User: The target is a gluconate 2-dehydrogenase subunit 3 family protein from Alphaproteobacteria: MSKPATAKLSADDRAIFGAIADFLVPKTAKMPAATEVGVAAGGIDDVLKFRPDLIEDFHRGLEKAKGLTGAKAAELLFETDKDAFGAVSLAASGAYYMSPKVRQIIGYPGQESLTYDNHETPDYLTNGMLERVARRGPTYKPTPR

The starting design is a minibinder of 68 residues: SDSESEEEKELFELIIGLQKFVKKQMEKKGIKSLKVVVEFNIKLKEYKKLPPEEAYQAAMKFVNDRAQ

Here is the predicted structure of the unmutated complex.
């Protein structure tokens, strides 16, 4: 059973996702937990808009997570459904670090380095991951030195 | 503006890329530890401050340090 490509998240879906996200990206002394920055409220919607390919695995993960704590759900998916775990984990991290609140806390430092430092971005040196067929790999303006 | 939206997309793609990279490296190294996944999510704060190639080198070191 799968959801449509433009899946709507019920309040129960959001609570399930938030519990998993809070386990995966926990509160620390300097950083809020995932739900404190809205990952389950609006952040997840932005992620699924940017990556609709995650929707099917994401919903399957939430279905399997019903009735479990966030920690138990994360463990279940991690051990038994790597694709669903990957979708949920990626969505949690993406929504978290894209949130305005988190970006303000950490100063979004990638931008201060990237915007004034104009140089060729080197081709990525990690084998295979970033070096697809890309001519330059680095299509962004980041040119740190 | 458009530059703000494009920067958000670039950050999102870096986060996605790093997550996929670490997942692949953990599988390759035989690391099956949810604790390590959570540790990496916390470390992303520091890695996203780096140029992409340095971020991936840091992520590779993170995995290698735990592979033993």
């Amino acid at each position: 059973m799968s959801k449509p490509a433009t899946a709507k998240l019920s309040a129960d879906d959001r609570a399930i996702f938030g519990a998993i996200a809070d386990f995966l990206v926990p509160k620390t002394a300097k950083m809020p937990a995932a739900t404190e920055v809205g990952v389950a409220a609006g952040g997840i919607d932005d992620v699924l808009k940017f990556r609709p390919d995650l929707i099917e695995d994401f919903h399957r993960g939430l279905e399997k997570a019903k009735g479990l704590t966030g920690a138990k759900a994360a463990e279940l998916l991690f051990e038994t459904d790597k694709d669903a775990f990957g979708a949920v984990s990626l969505a949690a991290s993406g929504a978290y670090y894209m949130s305005p609140k988190v970006r303000q806390i950490i100063g979004y430092p990638g931008q201060e380095s990237l915007t004034y430092d104009n140089h060729e971005t080197p081709d990525y040196l990690t084998n295979g991951m970033l070096e697809r067929v890309a001519r330059r790999g680095p299509t962004y303006k980041p040119t740190p030195r | 503006s458009d530059s703000e939206s494009e920067e958000e997309k670039e950050l999102f793609e870096l986060i996605i890329g790093l997550q996929k990279f670490v997942k692949k490296q953990m599988e390759k190294k035989g690391i099956k530890s949810l604790k390590v996944v959570v540790e990496f999510n916390i470390k992303l704060k520091e890695y996203k401050k780096l140029p992409p190639e340095e971020a991936y080198q840091a992520a590779m070191k993170f995995v290698n340090d735990r592979a033993q």

Where do they meet?

Reply: The binder's first two helices lie across a mostly helical site. Helix 1 covers target Phe50, Arg51, Leu90 and Met98, while helix 2 runs from target Phe78 and Phe85 past Phe23 and Pro26 to Tyr97 and Ile106. All structures and effects of sequence changes here come from computational predictions rather than measurements.

User: What happens in the first round, with binder Lys45 to Glu?

Reply: Predicted binding is reduced, so the start remains the incumbent, the best design so far. On helix 2, Lys45 rests against target Met31, Tyr97 and Ile106. Glu keeps the first two contacts and a backbone hydrogen bond to Tyr97 but loses Ile106, perhaps because it is shorter. Binder Leu11 also parts from target Met98.

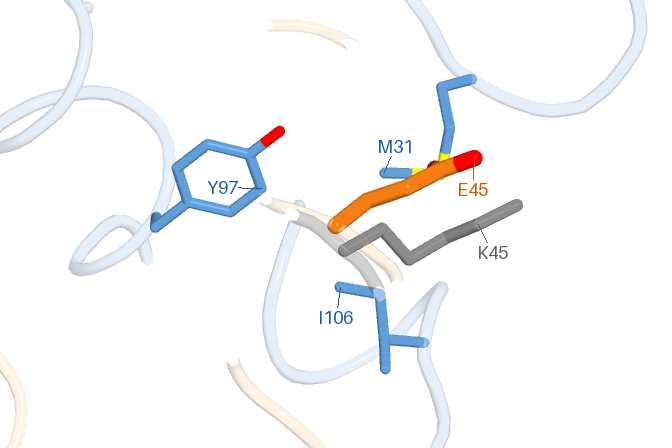
Binder Lys45 to Glu, with the old side chain gray, the new one orange, and target Met31, Tyr97 and Ile106 blue. Only one of the repeated predictions is pictured each time, with dashes for its possible hydrogen bonds; the text follows the consensus of the predictions, so the two can differ.

User: What about binder Asn41 to Asp?

Reply: This is predicted to be strongly deleterious. Asn41, on helix 2, hydrogen bonds to target Ser93 and the backbone of target Leu24. The variant cannot be placed reliably, so its contacts are unknown. Asp has a similar shape but cannot donate a side-chain hydrogen bond, and burying its charge is probably costly.

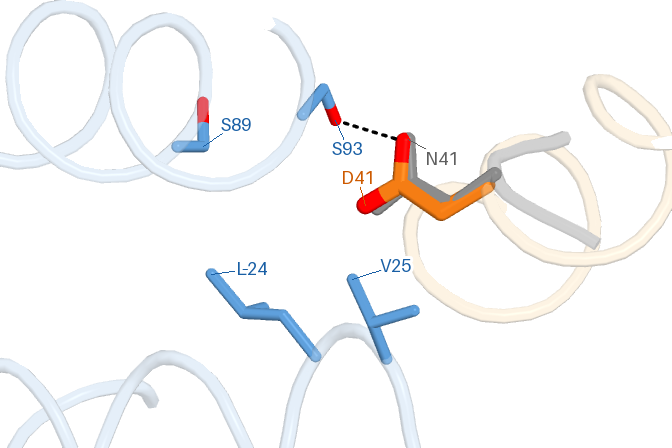
Binder Asn41 to Asp, with target Leu24, Val25, Ser89 and Ser93.

User: And binder Leu34 to Lys?

Reply: It is expected to reduce affinity greatly. Leu34, also on helix 2, sits among target Phe23, Ala74, Glu75, Phe78 and Phe85. With Lys, no dependable arrangement of the complex emerges. A long, positive side chain may fit this largely aromatic patch poorly.

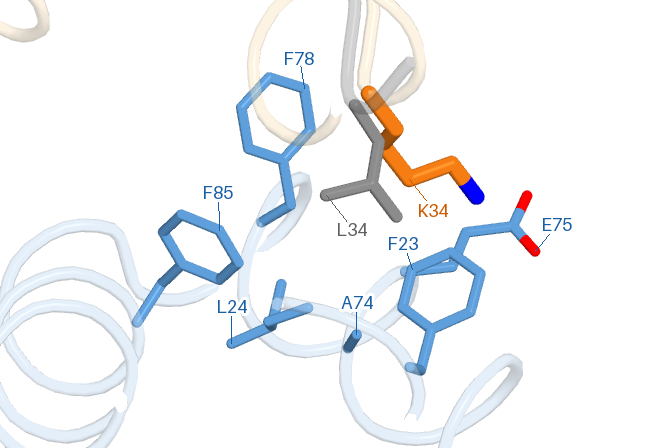
Binder Leu34 to Lys, overlaid on the earlier design's pose, with target Phe23, Glu75, Phe78 and Phe85.

User: How does binder Leu34 to Phe compare with the incumbent?

Reply: Predicted binding is sharply reduced, and the binder's placement is again uncertain. Being hydrophobic is evidently not enough here. The rigid ring may be too bulky for the space Leu fills among the target's phenylalanines.

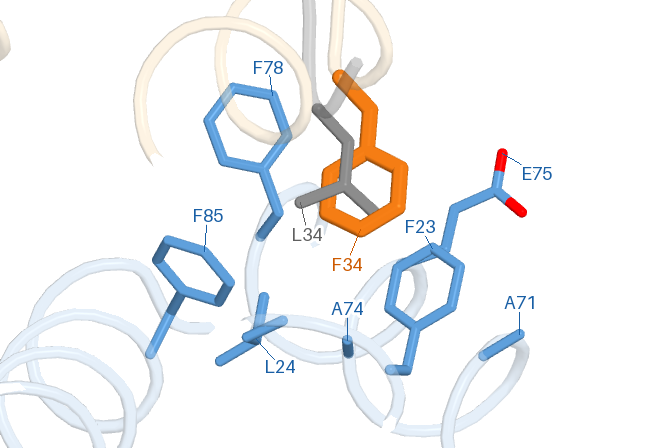
Binder Leu34 to Phe, with target Phe23, Ala74, Phe78 and Phe85.

User: What does binder Glu10 to Trp do?

Reply: The change is predicted to be neutral, and the start stays the incumbent. Neither residue makes a lasting target contact from this position on helix 1. The binder shifts and loses some contacts, including the hydrogen bond from its Asn41 to target Ser93, at no clear cost.

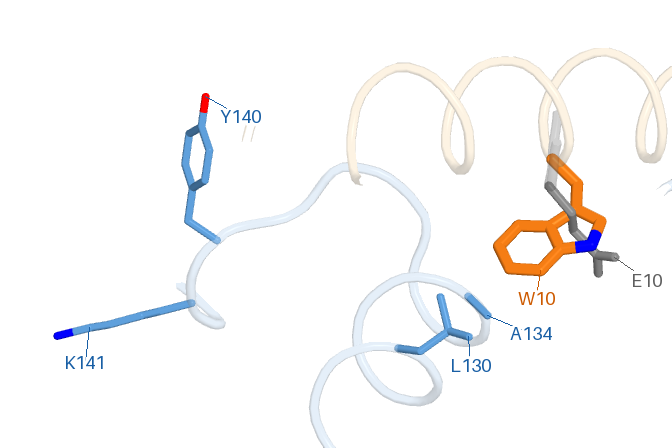
Binder Glu10 to Trp, with target Leu130, Ala134, Tyr140 and Lys141.

User: And binder Glu8 to Leu?

Reply: Predicted binding is improved, and this variant becomes the incumbent. Glu8, on helix 1, touches target Met98 and forms a salt bridge with target Arg103. Leu gives up the bridge but lies against both residues and reaches target Phe50 as the binder shifts. The added nonpolar contact plausibly outweighs the lost charge pair.

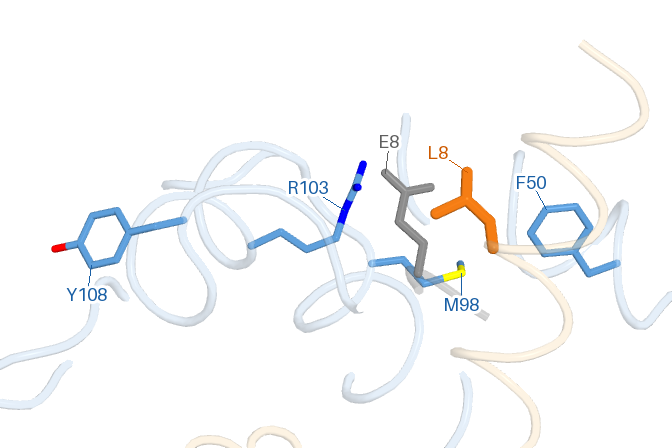
Binder Glu8 to Leu, with target Phe50, Met98, Arg103 and Tyr108.

User: What comes of binder Lys48 to Gly?

Reply: Predicted binding is essentially unchanged, so Lys stays. In the incumbent, this helix 2 residue leans on target Tyr97, whereas Gly has no consistent partner. The binder moves and its Leu11 meets Tyr97, which may compensate.

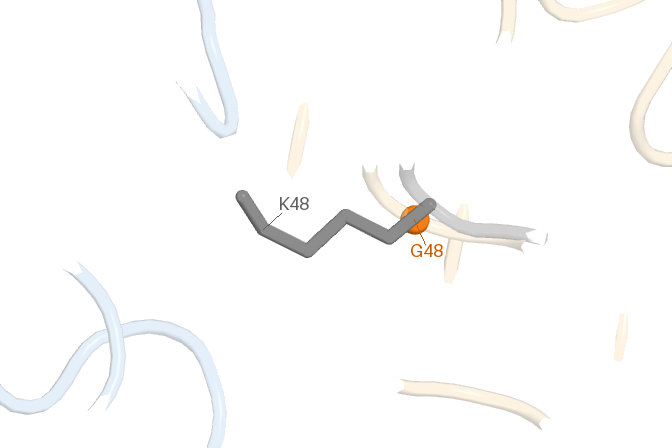
Binder Lys48 to Gly, with the old binder overlaid on the new pose and no target residue near enough to draw.

User: And binder Lys48 to Val?

Reply: This is expected to enhance affinity greatly, and Val48 joins Leu8 in the incumbent. Where Lys meets target Tyr97, Val only grazes target Ile106 and Tyr108, which hardly explains so large an effect. The binder also resettles: its Leu11 reaches target Tyr108, its Ile15 meets target Gly94, and its Lys49 hydrogen bonds to the backbone of target Ile106, though its Asn41 loses the bond to target Ser93. Since Gly is neutral, removing Lys seems insufficient. A compact nonpolar side chain may favor the new seating.

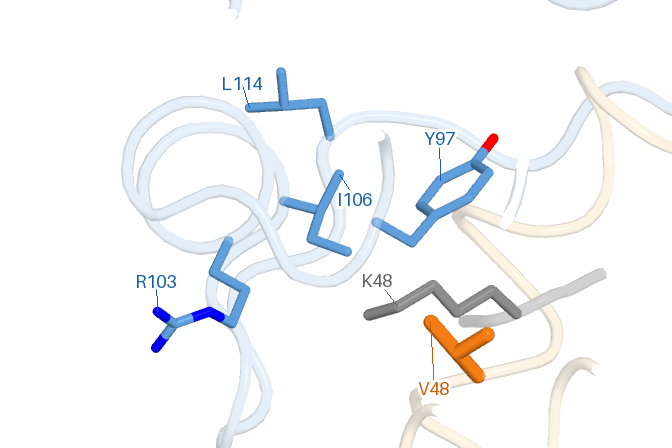
Binder Lys48 to Val, with target Tyr97, Arg103, Ile106 and Leu114.

User: How does the round with binder Ile16 to Glu go?

Reply: The change is predicted to be beneficial and is carried forward. Ile16, on helix 1, lies against target Arg51 and Leu90. Glu keeps the Leu90 contact and forms a salt bridge with Arg51, so it probably suits both the nonpolar and the charged neighbor. The accompanying shift may also help. Binder Glu4 pairs with target Arg103, and binder Lys20 no longer sits near the like charge of Arg51, although some nonpolar contacts are exchanged.

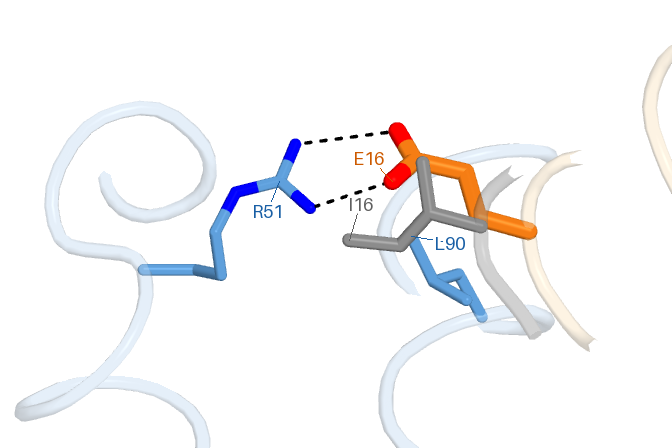
Binder Ile16 to Glu, with target Arg51 and Leu90.

User: What about binder Val37 to Ile?

Reply: It leaves predicted binding about the same, and the incumbent stands. Val37, on helix 2, touches target Phe78 and Phe85. After a shift, Ile touches only Phe85, so the extra carbon brings no evident gain.

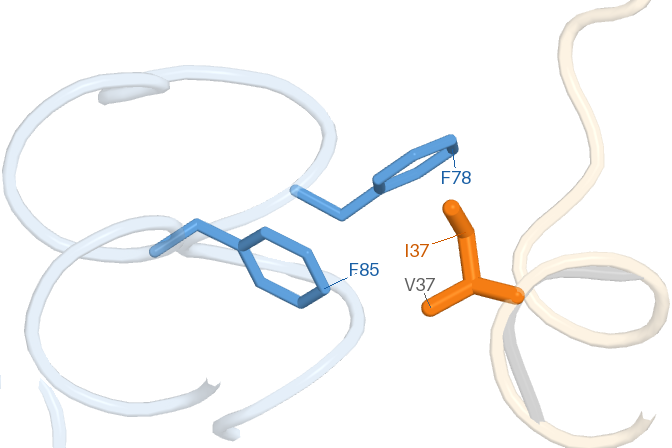
Binder Val37 to Ile, with the old binder overlaid on the new pose beside target Phe78 and Phe85.

User: And binder Leu34 to Glu?

Reply: This is predicted to be neutral, and Leu is retained. Glu still meets target Phe23, Glu75, Phe78 and Phe85, but loses Ala74 and puts a like charge near Glu75. The binder moves, and new contacts, such as its Glu7 with target Pro109, may offset that. The contacts do not explain why Glu is tolerated when Lys is not, and those changes are made on different incumbents.

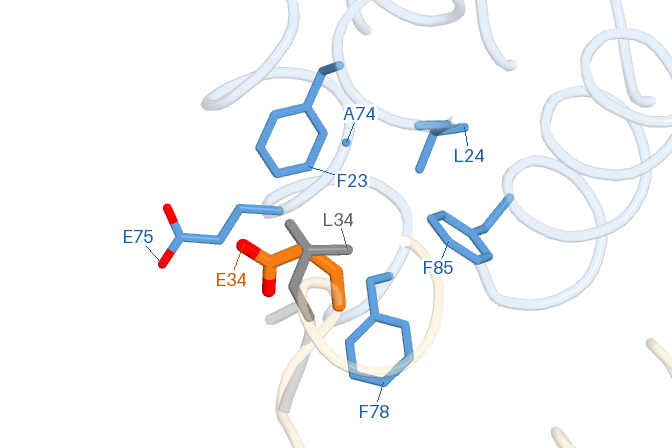
Binder Leu34 to Glu, with target Phe23, Ala74, Glu75, Phe78 and Phe85.

User: What follows from binder Glu16 to Pro?

Reply: A large reduction in affinity is expected, so Glu stays. Pro keeps contact with target Leu90 but loses the salt bridge to target Arg51. The binder shifts, separating its Glu4 and Leu11 from target Arg103 and its Lys9 from target Phe50. Ile also lacks the bridge, so Pro may carry a further cost: without a backbone amide hydrogen, it probably distorts helix 1.

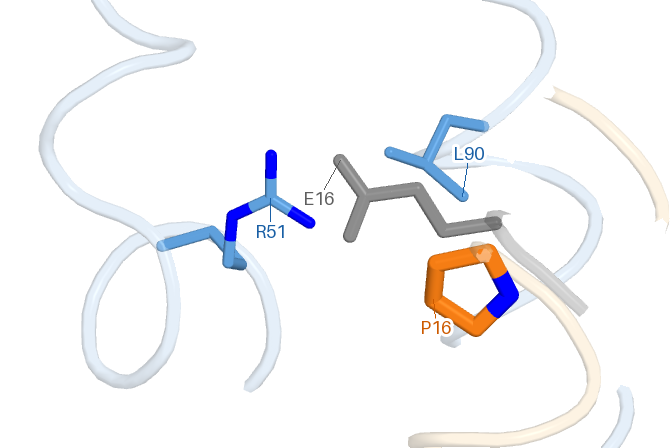
Binder Glu16 to Pro, with target Arg51 and Leu90.

User: How about binder Lys49 to Ser?

Reply: Predicted binding is effectively unchanged, and Ser is not adopted. Lys49, on helix 2, rests on target Ile106 and hydrogen bonds to its backbone. Ser only brushes target Ile106 and Tyr108 in a shifted complex, suggesting that the bond is dispensable.

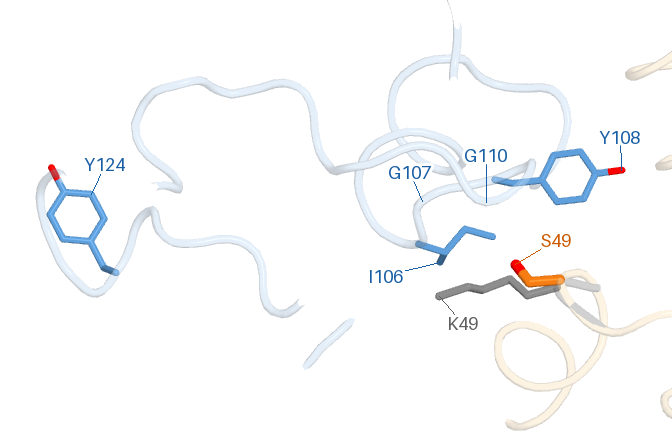
Binder Lys49 to Ser, with target Ile106, Gly107 and Tyr108.

User: And binder Glu54 to Ala?

Reply: No real effect on affinity is expected, and the incumbent holds. This position is on helix 3, where neither side chain stays in contact with the target.

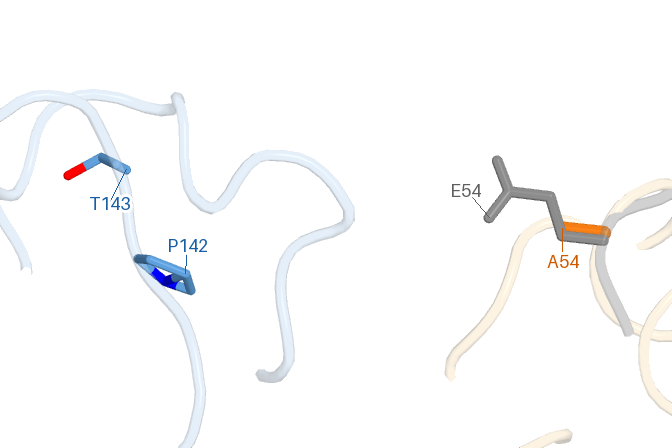
Binder Glu54 to Ala, with target Pro142 and Thr143.

User: What does binder Val38 to Ala do?

Reply: It is predicted to be neutral, so Val remains. From helix 2, Val38 nestles against target Phe23, Leu24 and Pro26, which the smaller Ala scarcely reaches. Binder Asn41 regains hydrogen bonds with target Ser93 and Tyr97, possibly balancing the loss.

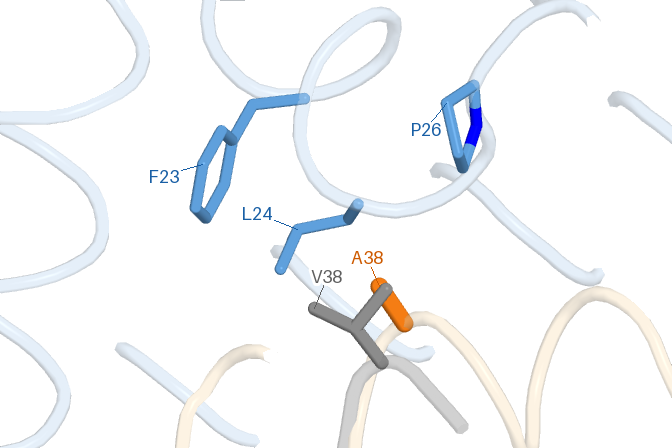
Binder Val38 to Ala, with target Phe23, Leu24 and Pro26.

User: And binder Val37 to Trp?

Reply: Predicted binding is about unchanged, and the change is not kept. Trp loses target Phe78, keeps Phe85 and adds a hydrogen bond to target Ser89. As the binder shifts, its Asn41 trades the bond to target Leu24 for one to Ser93. The position seems to have room for bulk without rewarding it.

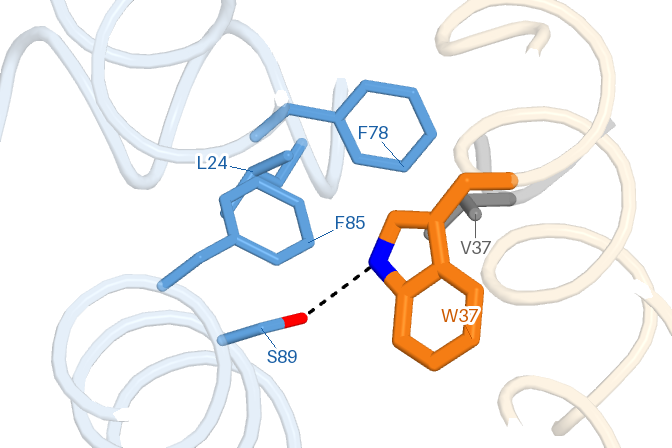
Binder Val37 to Trp, with target Leu24, Phe78, Phe85 and Ser89.

User: Which design is best overall?

Reply: The incumbent carrying Glu8 to Leu, Ile16 to Glu and Lys48 to Val, whose predicted binding is greatly improved over the start. Its interface is modelled with confidence, and its sequence is: SDSESEELKELFELIEGLQKFVKKQMEKKGIKSLKVVVEFNIKLKEYVKLPPEEAYQAAMKFVNDRAQ

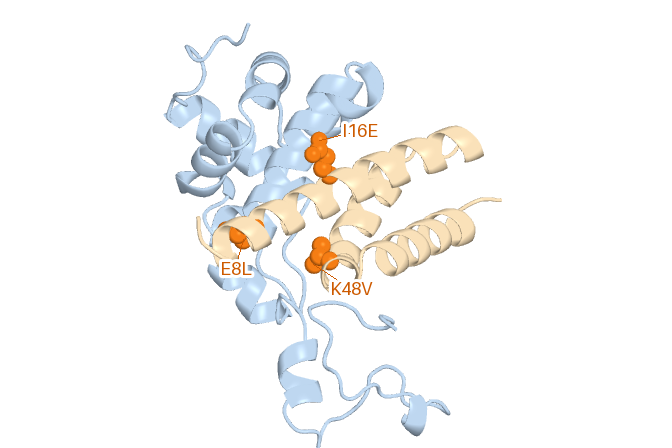
The whole final complex, with the target pale blue, the binder pale orange and the side chains that differ from the start as orange spheres.

User: What does this target want from a binder?

Reply: On helix 1, the predictions favor nonpolar Leu8 against target Met98 and Arg103, and acidic Glu16 beside target Arg51. Binder Phe12 and Ile15 supply nonpolar contacts, Gln19 hydrogen bonds and Glu27 a salt bridge, though no round tests them.

On helix 2, they favor compact, nonpolar Val48, the neutral amide of Asn41 by the backbone of target Leu24, and Lys over Glu at binder position 45. Binder Leu34 suits the target's aromatic patch, with Glu tolerated in the best design. Binder positions 10, 37, 38, 49 and 54 accept the changes tried without gain. The predictions argue most strongly against Pro at binder position 16, Asp at 41, and Lys or Phe at 34.